User: The target is UPF0102 protein ENJ01_10755 from a Gammaproteobacteria bacterium.

Target sequence: MEQDARGREAEDRALEFLRQQGMKLVARNFNSRYGEIDLIMQHREQGVIFVEVRYRHSHRWGSGAESVNGKKQAKLIRTALYFLQQNPRWQSMPARFDVIALGGGTQQIDWISDAFSVSAW

Starting minibinder: MSDEIEDRLLDIAAELAFALQGRDPEETDEAAERLLEIADEAPGDDPEAREAYRQVEEAASEGSPNYALIQIALKLFNAVVREIRKRQ

Predicted starting complex, target first:
């Protein structure tokens, strides 16, 4: 119950931040049999952006989890491909994955664009 | 087309996109060939599949940005799905 409320609050903060960057919400909490994506955003020039929202207070991204990160990335890619297959209007646009990381006691928001190319997972 | 076949195609397409991101040409070729094998098709007969396969090969050897790699995998996936639907 409280974990769900904090996750929803973090997603609300991430969404507001991304809107301030000129993005429009396409889908929130996209769910499929292949996986889940927290936010799907559109930017007029940058295309469709699949967003993972993280709360940094947790140690869930352990240092020795590269194979786990790889499985997470593959699942996110599969889910994004499914979304694009169902929504042809987005198929010709650039697509990327971003991470929004939020601090527990601060208003600090870390935006990691194109996050698959960095060890932020 | 059955849900089982669609699930297999999406899994392989995600593996293709992941292999492209890692710049692993052997894994890229393997995933692309598995997609075409499900369609029972060589890339030389269908112009869209041939173009999609060429883009996969180019991306594997070039420094393509990550935001393009999903689209390249999607193009090959769509070509395979289209071919399967044609055969009924």
């Amino acid at each position: 119950m409280e974990q769900d409320a904090r996750g929803r609050e973090a997603e609300d903060r991430a969404l507001e931040f991304l809107r301030q960057q000129g993005m429009k919400l396409v889908a929130r909490n996209f769910n499929s049999r292949y996986g889940e994506i927290d936010l799907i955003m559109q930017h007029r020039e940058q295309g469709v952006i699949f967003v993972e929202v993280r709360y940094r207070h947790s140690h869930r991204w352990g240092s020795g989890a590269e194979s786990v990160n790889g499985k997470k990335q593959a699942k996110l890619i599969r889910t994004a491909l499914y979304f694009l297959q169902q929504n042809p209007r987005w198929q010709s646009m650039p697509a990327r994955f971003d991470v929004i990381a939020l601090g527990g006691g601060t208003q600090q928001i870390d935006w990691i664009s194109d996050a698959f190319s960095v060890s932020a997972w | 087309m059955s849900d089982e076949i669609e699930d297999r195609l999406l899994d392989i397409a995600a593996e293709l996109a992941f292999a492209l991101q890692g710049r692993d040409p052997e894994e890229t070729d393997e995933a692309a060939e598995r997609l075409l094998e499900i369609a029972d098709e060589a890339p030389g007969d269908d112009p869209e599949a041939r173009e999609a396969y060429r883009q996969v090969e180019e991306a594997a050897s070039e420094g393509s940005p990550n935001y393009a790699l999903i689209q390249i995998a999607l193009k090959l996936f769509n070509a395979v799905v289209r071919e399967i639907r044609k055969r009924q």

Every structure and binding outcome here is computed, not measured.

In the binder's helix 4, Leu74 rests against target Leu81, Leu84 and Gln91. What consequence does L74I have for binding?

Advisor: Predicted binding becomes much weaker, and no reliable pose emerges. Isoleucine is similarly hydrophobic, so its branching near the backbone probably fits this patch poorly. The starting binder remains the working design.

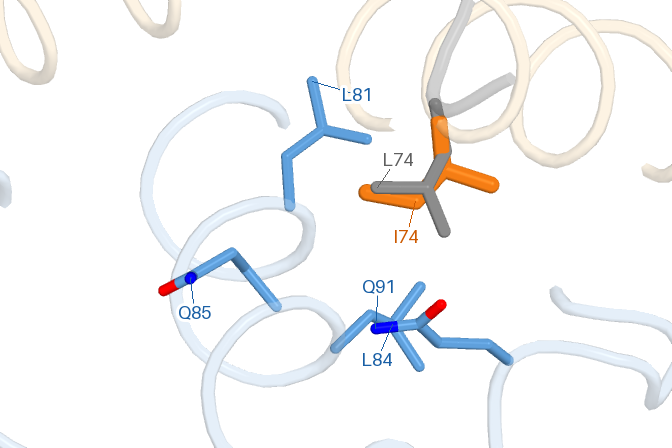
L74I beside target Leu81, Leu84 and Gln91, with the old side chain gray, the new one orange and target residues blue. Dashes in these pictures mark polar contacts in a single prediction; some don't hold up in repeat predictions, and the text doesn't count them.

User: In helix 1, Glu6 bonds with target Arg33 and Gln85, and Phe18 touches target Gly70 and Ile77. Helix 4's Tyr67 meets target Pro94 and Ala95. Would E6R/F18L/Y67P make a stronger or weaker binder?

Advisor: Much weaker, by prediction, with no dependable pose. Charge repulsion, a lost aromatic ring or proline in a helix could each contribute.

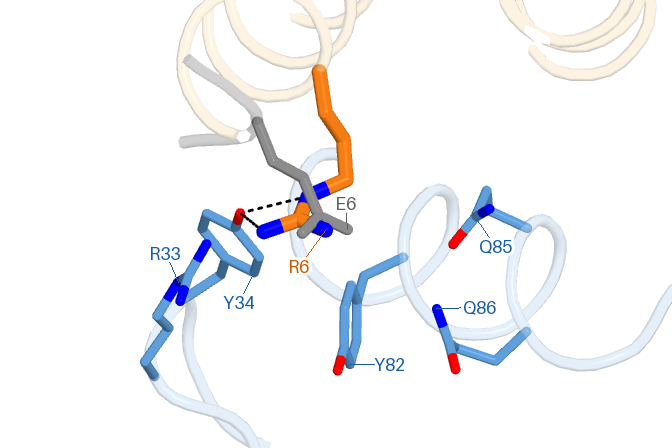
E6R near target Arg33, Tyr34 and Gln85.

User: Gln71, in helix 4, hydrogen-bonds to the target backbone at Ser92 and Met93. Tell me what Q71K does to affinity.

Advisor: It lowers predicted affinity and leaves the placement uncertain. Lysine probably cannot reproduce the amide's hydrogen bonds.

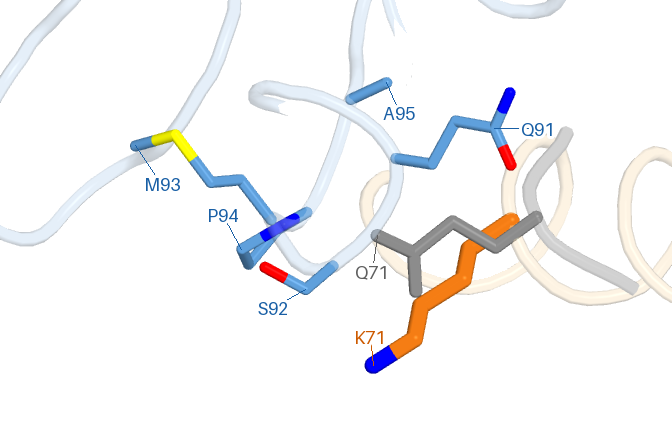
Q71K beside target Ser92 and Met93.

User: What follows from D3Q/Q71I/N78H? Besides Gln71, it replaces helix 1's Asp3, which grazes target Arg33, and helix 4's Asn78, which hydrogen-bonds to target Gln91.

Advisor: Modelled binding becomes much weaker, without a trustworthy pose. Isoleucine's side chain cannot hydrogen-bond, which may matter, but the swaps cannot be separated.

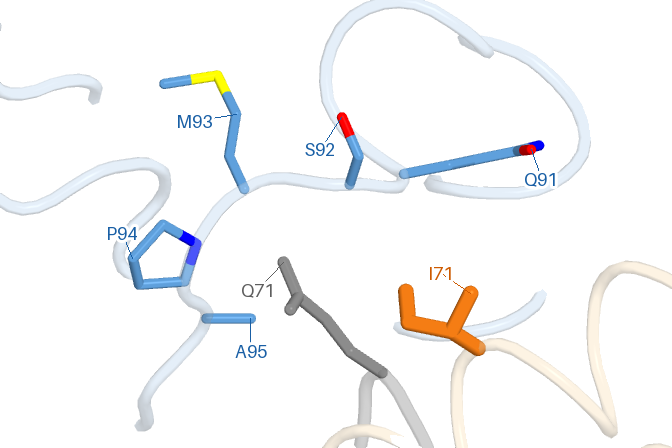
Q71I near target Ser92, Met93 and Ala95.

User: In helix 1, Ile5 has no lasting target contact, Asp7 bonds with target Arg33 and Tyr34, and Ala14 touches target Ile77 and Arg78. Is I5V/D7S/A14V stronger or weaker?

Advisor: Stronger in the prediction, so it becomes the working design. Ser7 gives up aspartate's bonds, but Val14 and Phe18 both reach target Ala74, and Glu6 gains contacts with target Tyr34 and Tyr82. Fuller packing plausibly outweighs the losses, which include contacts from binder Ala17 and Tyr67.

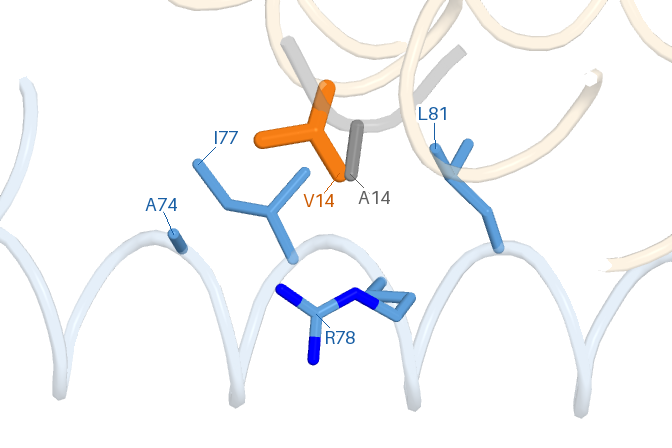
A14V among target Ala74, Ile77 and Arg78.

User: Asp3 now pairs with target Arg33, and helix 4's Arg85 skims target Gln85. What does D3F/V14I/R85I, which also replaces that valine, do to affinity?

Advisor: It sharply lowers computed affinity, leaving no credible pose. Isoleucine may overfill valine's space, or the lost salt bridge may matter.

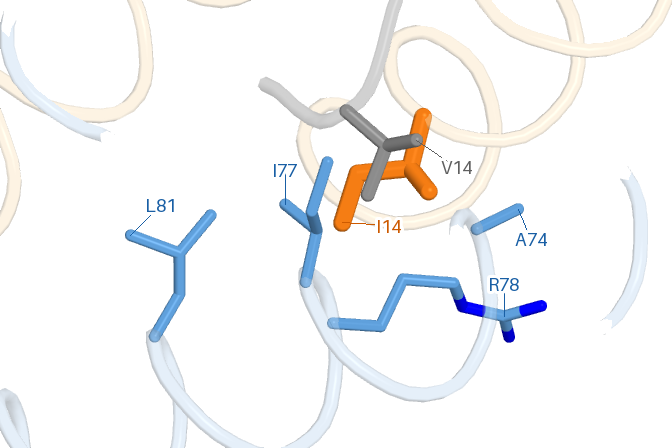
V14I among target Ala74, Ile77 and Arg78.

User: Glu6 contacts target Arg33, Tyr34 and Tyr82, while Phe18 covers target Gln73, Ala74 and Ile77. How does E6D/F18P/R85K affect binding?

Advisor: Predicted binding becomes far weaker, with the pose unresolved. Proline probably disrupts helix 1, and aspartate may fall short of glutamate's partners.

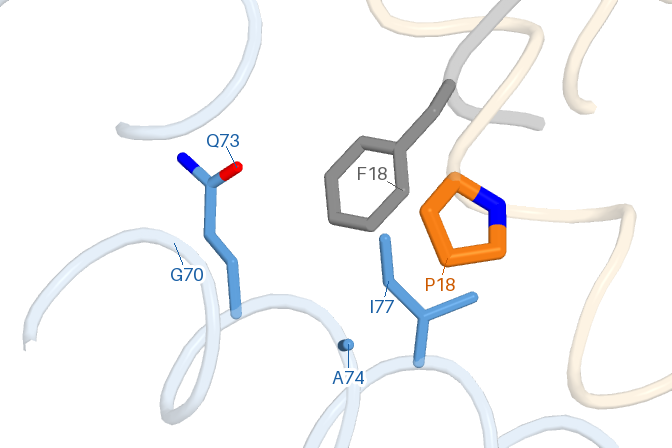
F18P laid onto the earlier pose, near target Gln73, Ala74 and Ile77.

User: Val14 sits against target Ala74, Ile77 and Arg78. Is V14A alone stronger or weaker?

Advisor: Weaker, as modelled. Alanine keeps target Ile77 and Arg78, but both it and Phe18 lose target Ala74. This isolates a benefit of valine, probably from filling space, so Val14 stays.

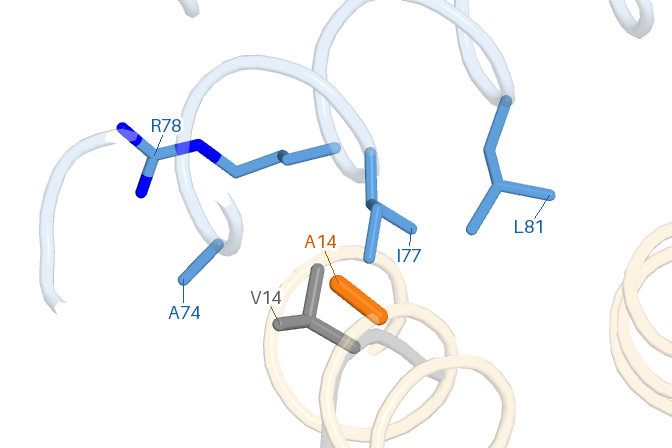
V14A beside target Ala74, Ile77 and Arg78.

User: Ala17, one helical turn along, hardly reaches target Ile77. Tell me what A17I does to affinity.

Advisor: It raises predicted affinity and is carried forward. Ile17 presses against target Ile77 and Leu81, while Tyr67 and Ile70 recover contacts around target Ala95. The larger side chain likely closes a hydrophobic gap.

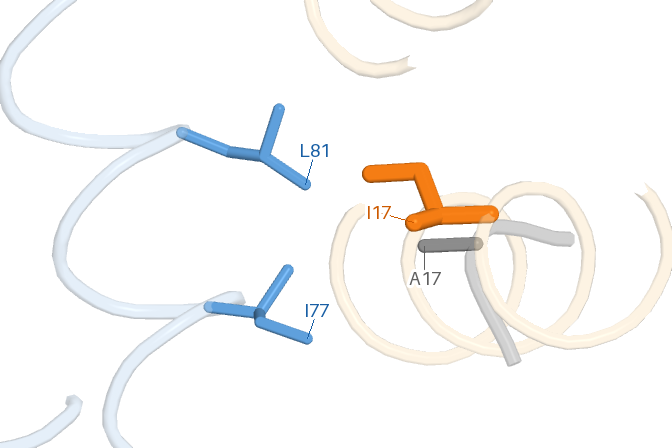
A17I beside target Ile77 and Leu81.

User: Helix 1's Leu10 nestles among target Tyr34, Arg78, Leu81 and Tyr82. What consequence does L10E have?

Advisor: Computed binding becomes much weaker, with no convincing pose. Burying a charge in this largely hydrophobic pocket is probably costly, even with target Arg78 nearby.

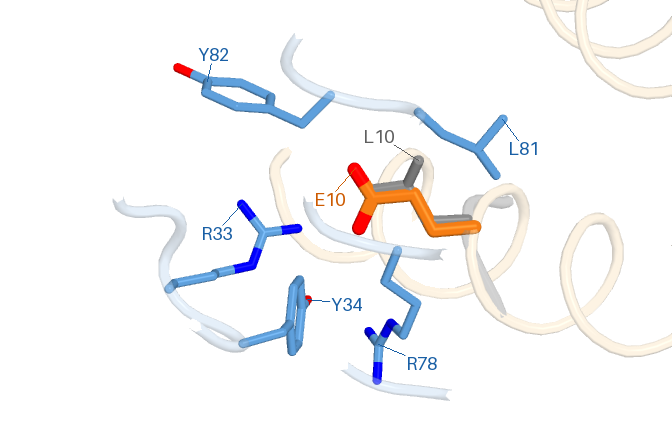
L10E among target Tyr34, Arg78, Leu81 and Tyr82.

User: Would L10V, in the same pocket, be stronger or weaker?

Advisor: Much weaker, the prediction says. Valine retains target Tyr34 and Arg78 but loses Leu81 and Tyr82, so it seems too short to span the pocket.

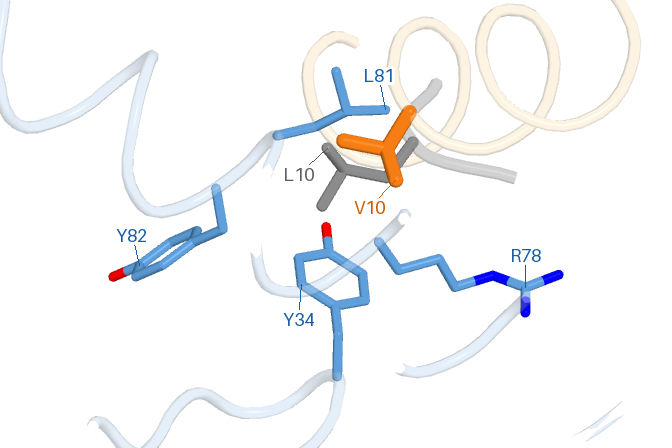
L10V among target Tyr34, Arg78, Leu81 and Tyr82.

User: Asn78 still hydrogen-bonds to target Gln91. What does N78F do to affinity?

Advisor: It raises expected affinity and joins the working design. The ring lies against target Leu84 and Gln91, and neighbouring Phe77 gains target Leu81. Added nonpolar contact apparently outweighs losing the hydrogen bond and some contacts from binder Ile17 and Tyr67.

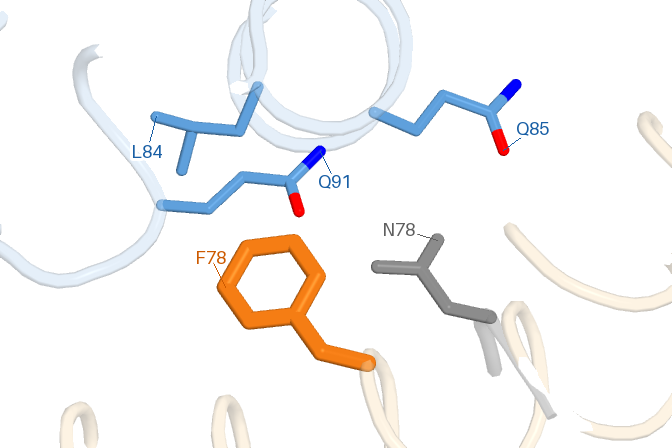
N78F beside target Leu84 and Gln91.

User: Leu10 occupies its pocket, and Val14 and Phe18 cover target Ala74 and Ile77. How does L10H/V14A/F18L change binding?

Advisor: Predicted binding becomes far weaker, and the binder has no clear placement. A polar residue in the pocket and two smaller side chains probably erode helix 1's hydrophobic face.

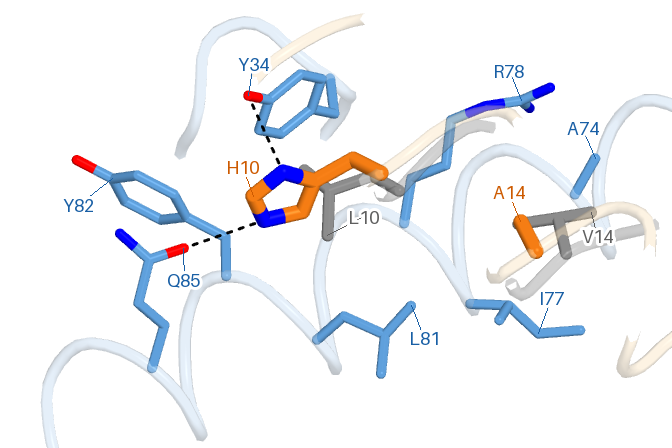
L10H and V14A near target Tyr34, Ala74, Ile77 and Leu81.

User: Ser7 brushes target Tyr34, while Val14 and Phe78 pack as described. Is S7D/V14A/F78N stronger or weaker?

Advisor: Much weaker, as computed. Asp7 again bonds with target Arg33 and Tyr34, and Asn78 with target Gln91, but Ala14 touches only target Ile77. The restored polar bonds apparently cannot replace the packing, in line with the single swaps at 14 and 78.

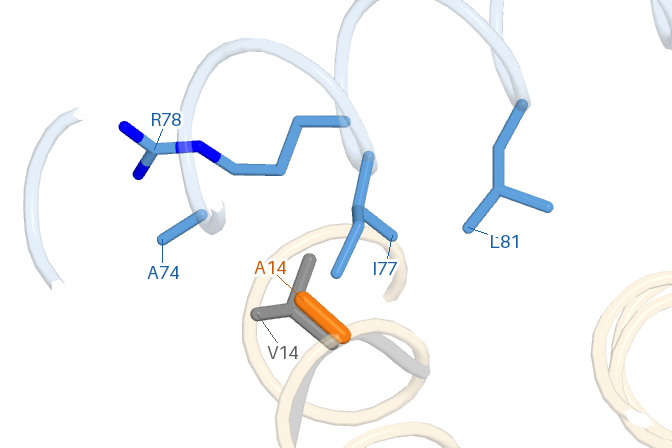
V14A near target Ala74, Ile77 and Arg78.

User: Helix 1's Gln21 hydrogen-bonds to the backbone of target Phe116, and Tyr67 now only grazes target Asp114. What does L10I/Q21R/Y67G, which includes the pocket leucine, do to affinity?

Advisor: It raises predicted affinity, giving a new working design. Ile10 keeps all four pocket contacts, unlike valine. Arg21 retains the backbone bond, adds a hydrogen bond to target Gln73 and leans on target Phe116, as Ile17 and Phe18 now do. Gly67 makes little contact. The cluster around Phe116 may explain the gain, though no swap is isolated.

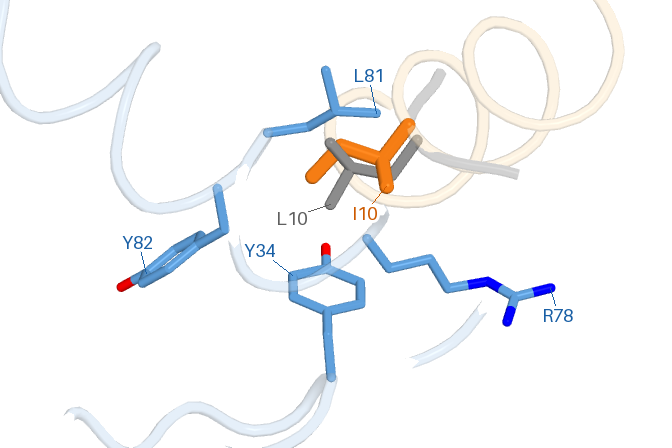
L10I among target Tyr34, Arg78, Leu81 and Tyr82.

User: Glu6 engages target Arg33, Tyr34, Tyr82 and Gln85. In helix 4, Lys75 has no stable target partner and Val81 skims target Gln85. What consequence does E6R/K75R/V81I have?

Advisor: Modelled binding becomes much weaker. The binder shifts, none of the new residues holds a steady contact, and Asp3 loses target Arg33. Repulsion between Arg6 and that arginine is a plausible cause.

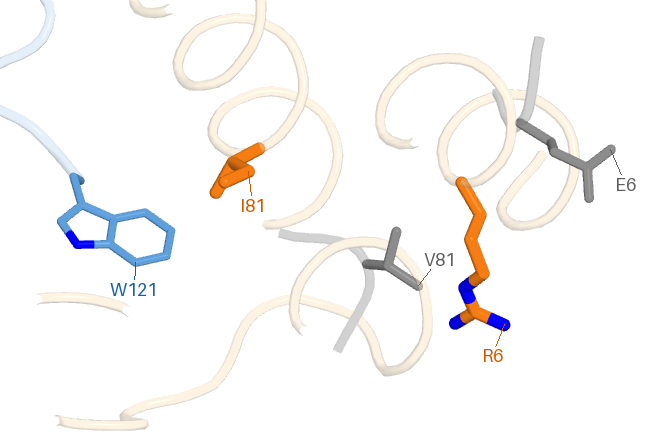
E6R and V81I with target Trp121, the old binder laid onto the new pose.

User: Glu6 and Arg21 hold those same partners, and Arg85 now hydrogen-bonds to target Gln85. Is E6R/R21N/R85E stronger or weaker?

Advisor: Weaker, by prediction. Arg6 keeps target Tyr82 and Gln85 but loses Arg33 and Tyr34. Asn21 merely touches target Phe116, and Glu85 bonds to target Gln85's side chain but not its backbone. The thinner polar network probably accounts for the decline.

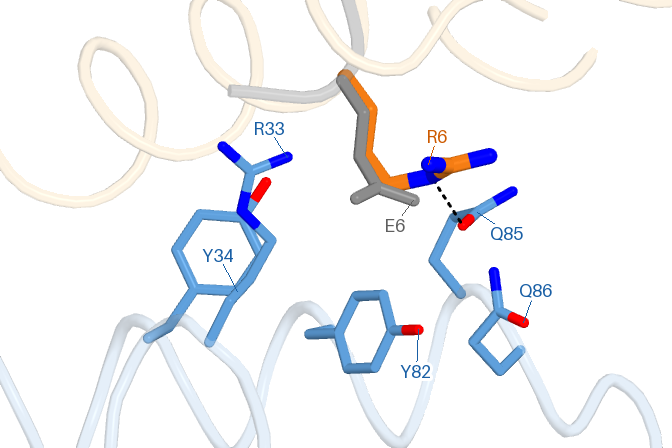
E6R near target Arg33, Tyr34, Tyr82 and Gln85.

User: Which variant is best overall, and what does this target want?

Advisor: The best carries I5V/D7S/L10I/A14V/A17I/Q21R/Y67G/N78F. Its interface is confidently modelled, and it is predicted to bind far better than the start.

Final sequence: MSDEVESRLIDIAVELIFALRGRDPEETDEAAERLLEIADEAPGDDPEAREAYRQVEEAASEGSPNGALIQIALKLFFAVVREIRKRQ

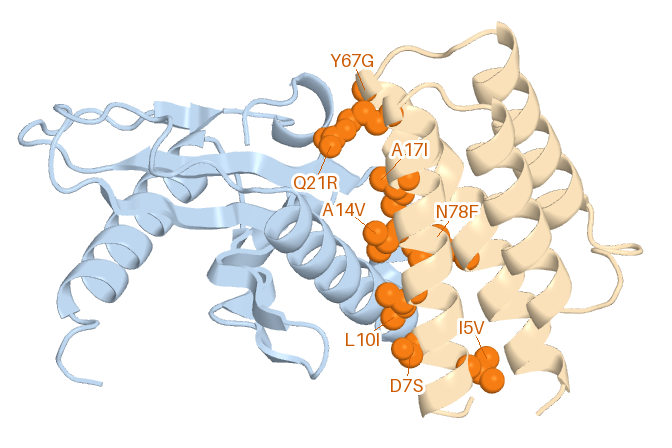
The final complex, with the target pale blue, the binder pale orange and changed side chains as orange spheres.

The predictions favor a well-filled hydrophobic face over target Ile77, Leu81, Leu84 and Phe116. On the binder, single swaps support valine at 14, isoleucine at 17, phenylalanine at 78 and leucine at 74. Position 10 suits leucine or isoleucine. Phe18 extends this face, though it is only replaced alongside other swaps.

Around that core, they favor polar side chains: Glu6 facing target Arg33, Gln71 bonding to the target backbone, and possibly Arg21 reaching target Gln73 and Phe116. Asp11 pairs with target Arg78, and Ile70 and Phe77 add packing, but these three are untested.

They disfavor glutamate or valine at 10, alanine at 14, isoleucine at 74 and lysine at 71. Combined swaps also caution against positive charge at 6 and proline in the contacting helices.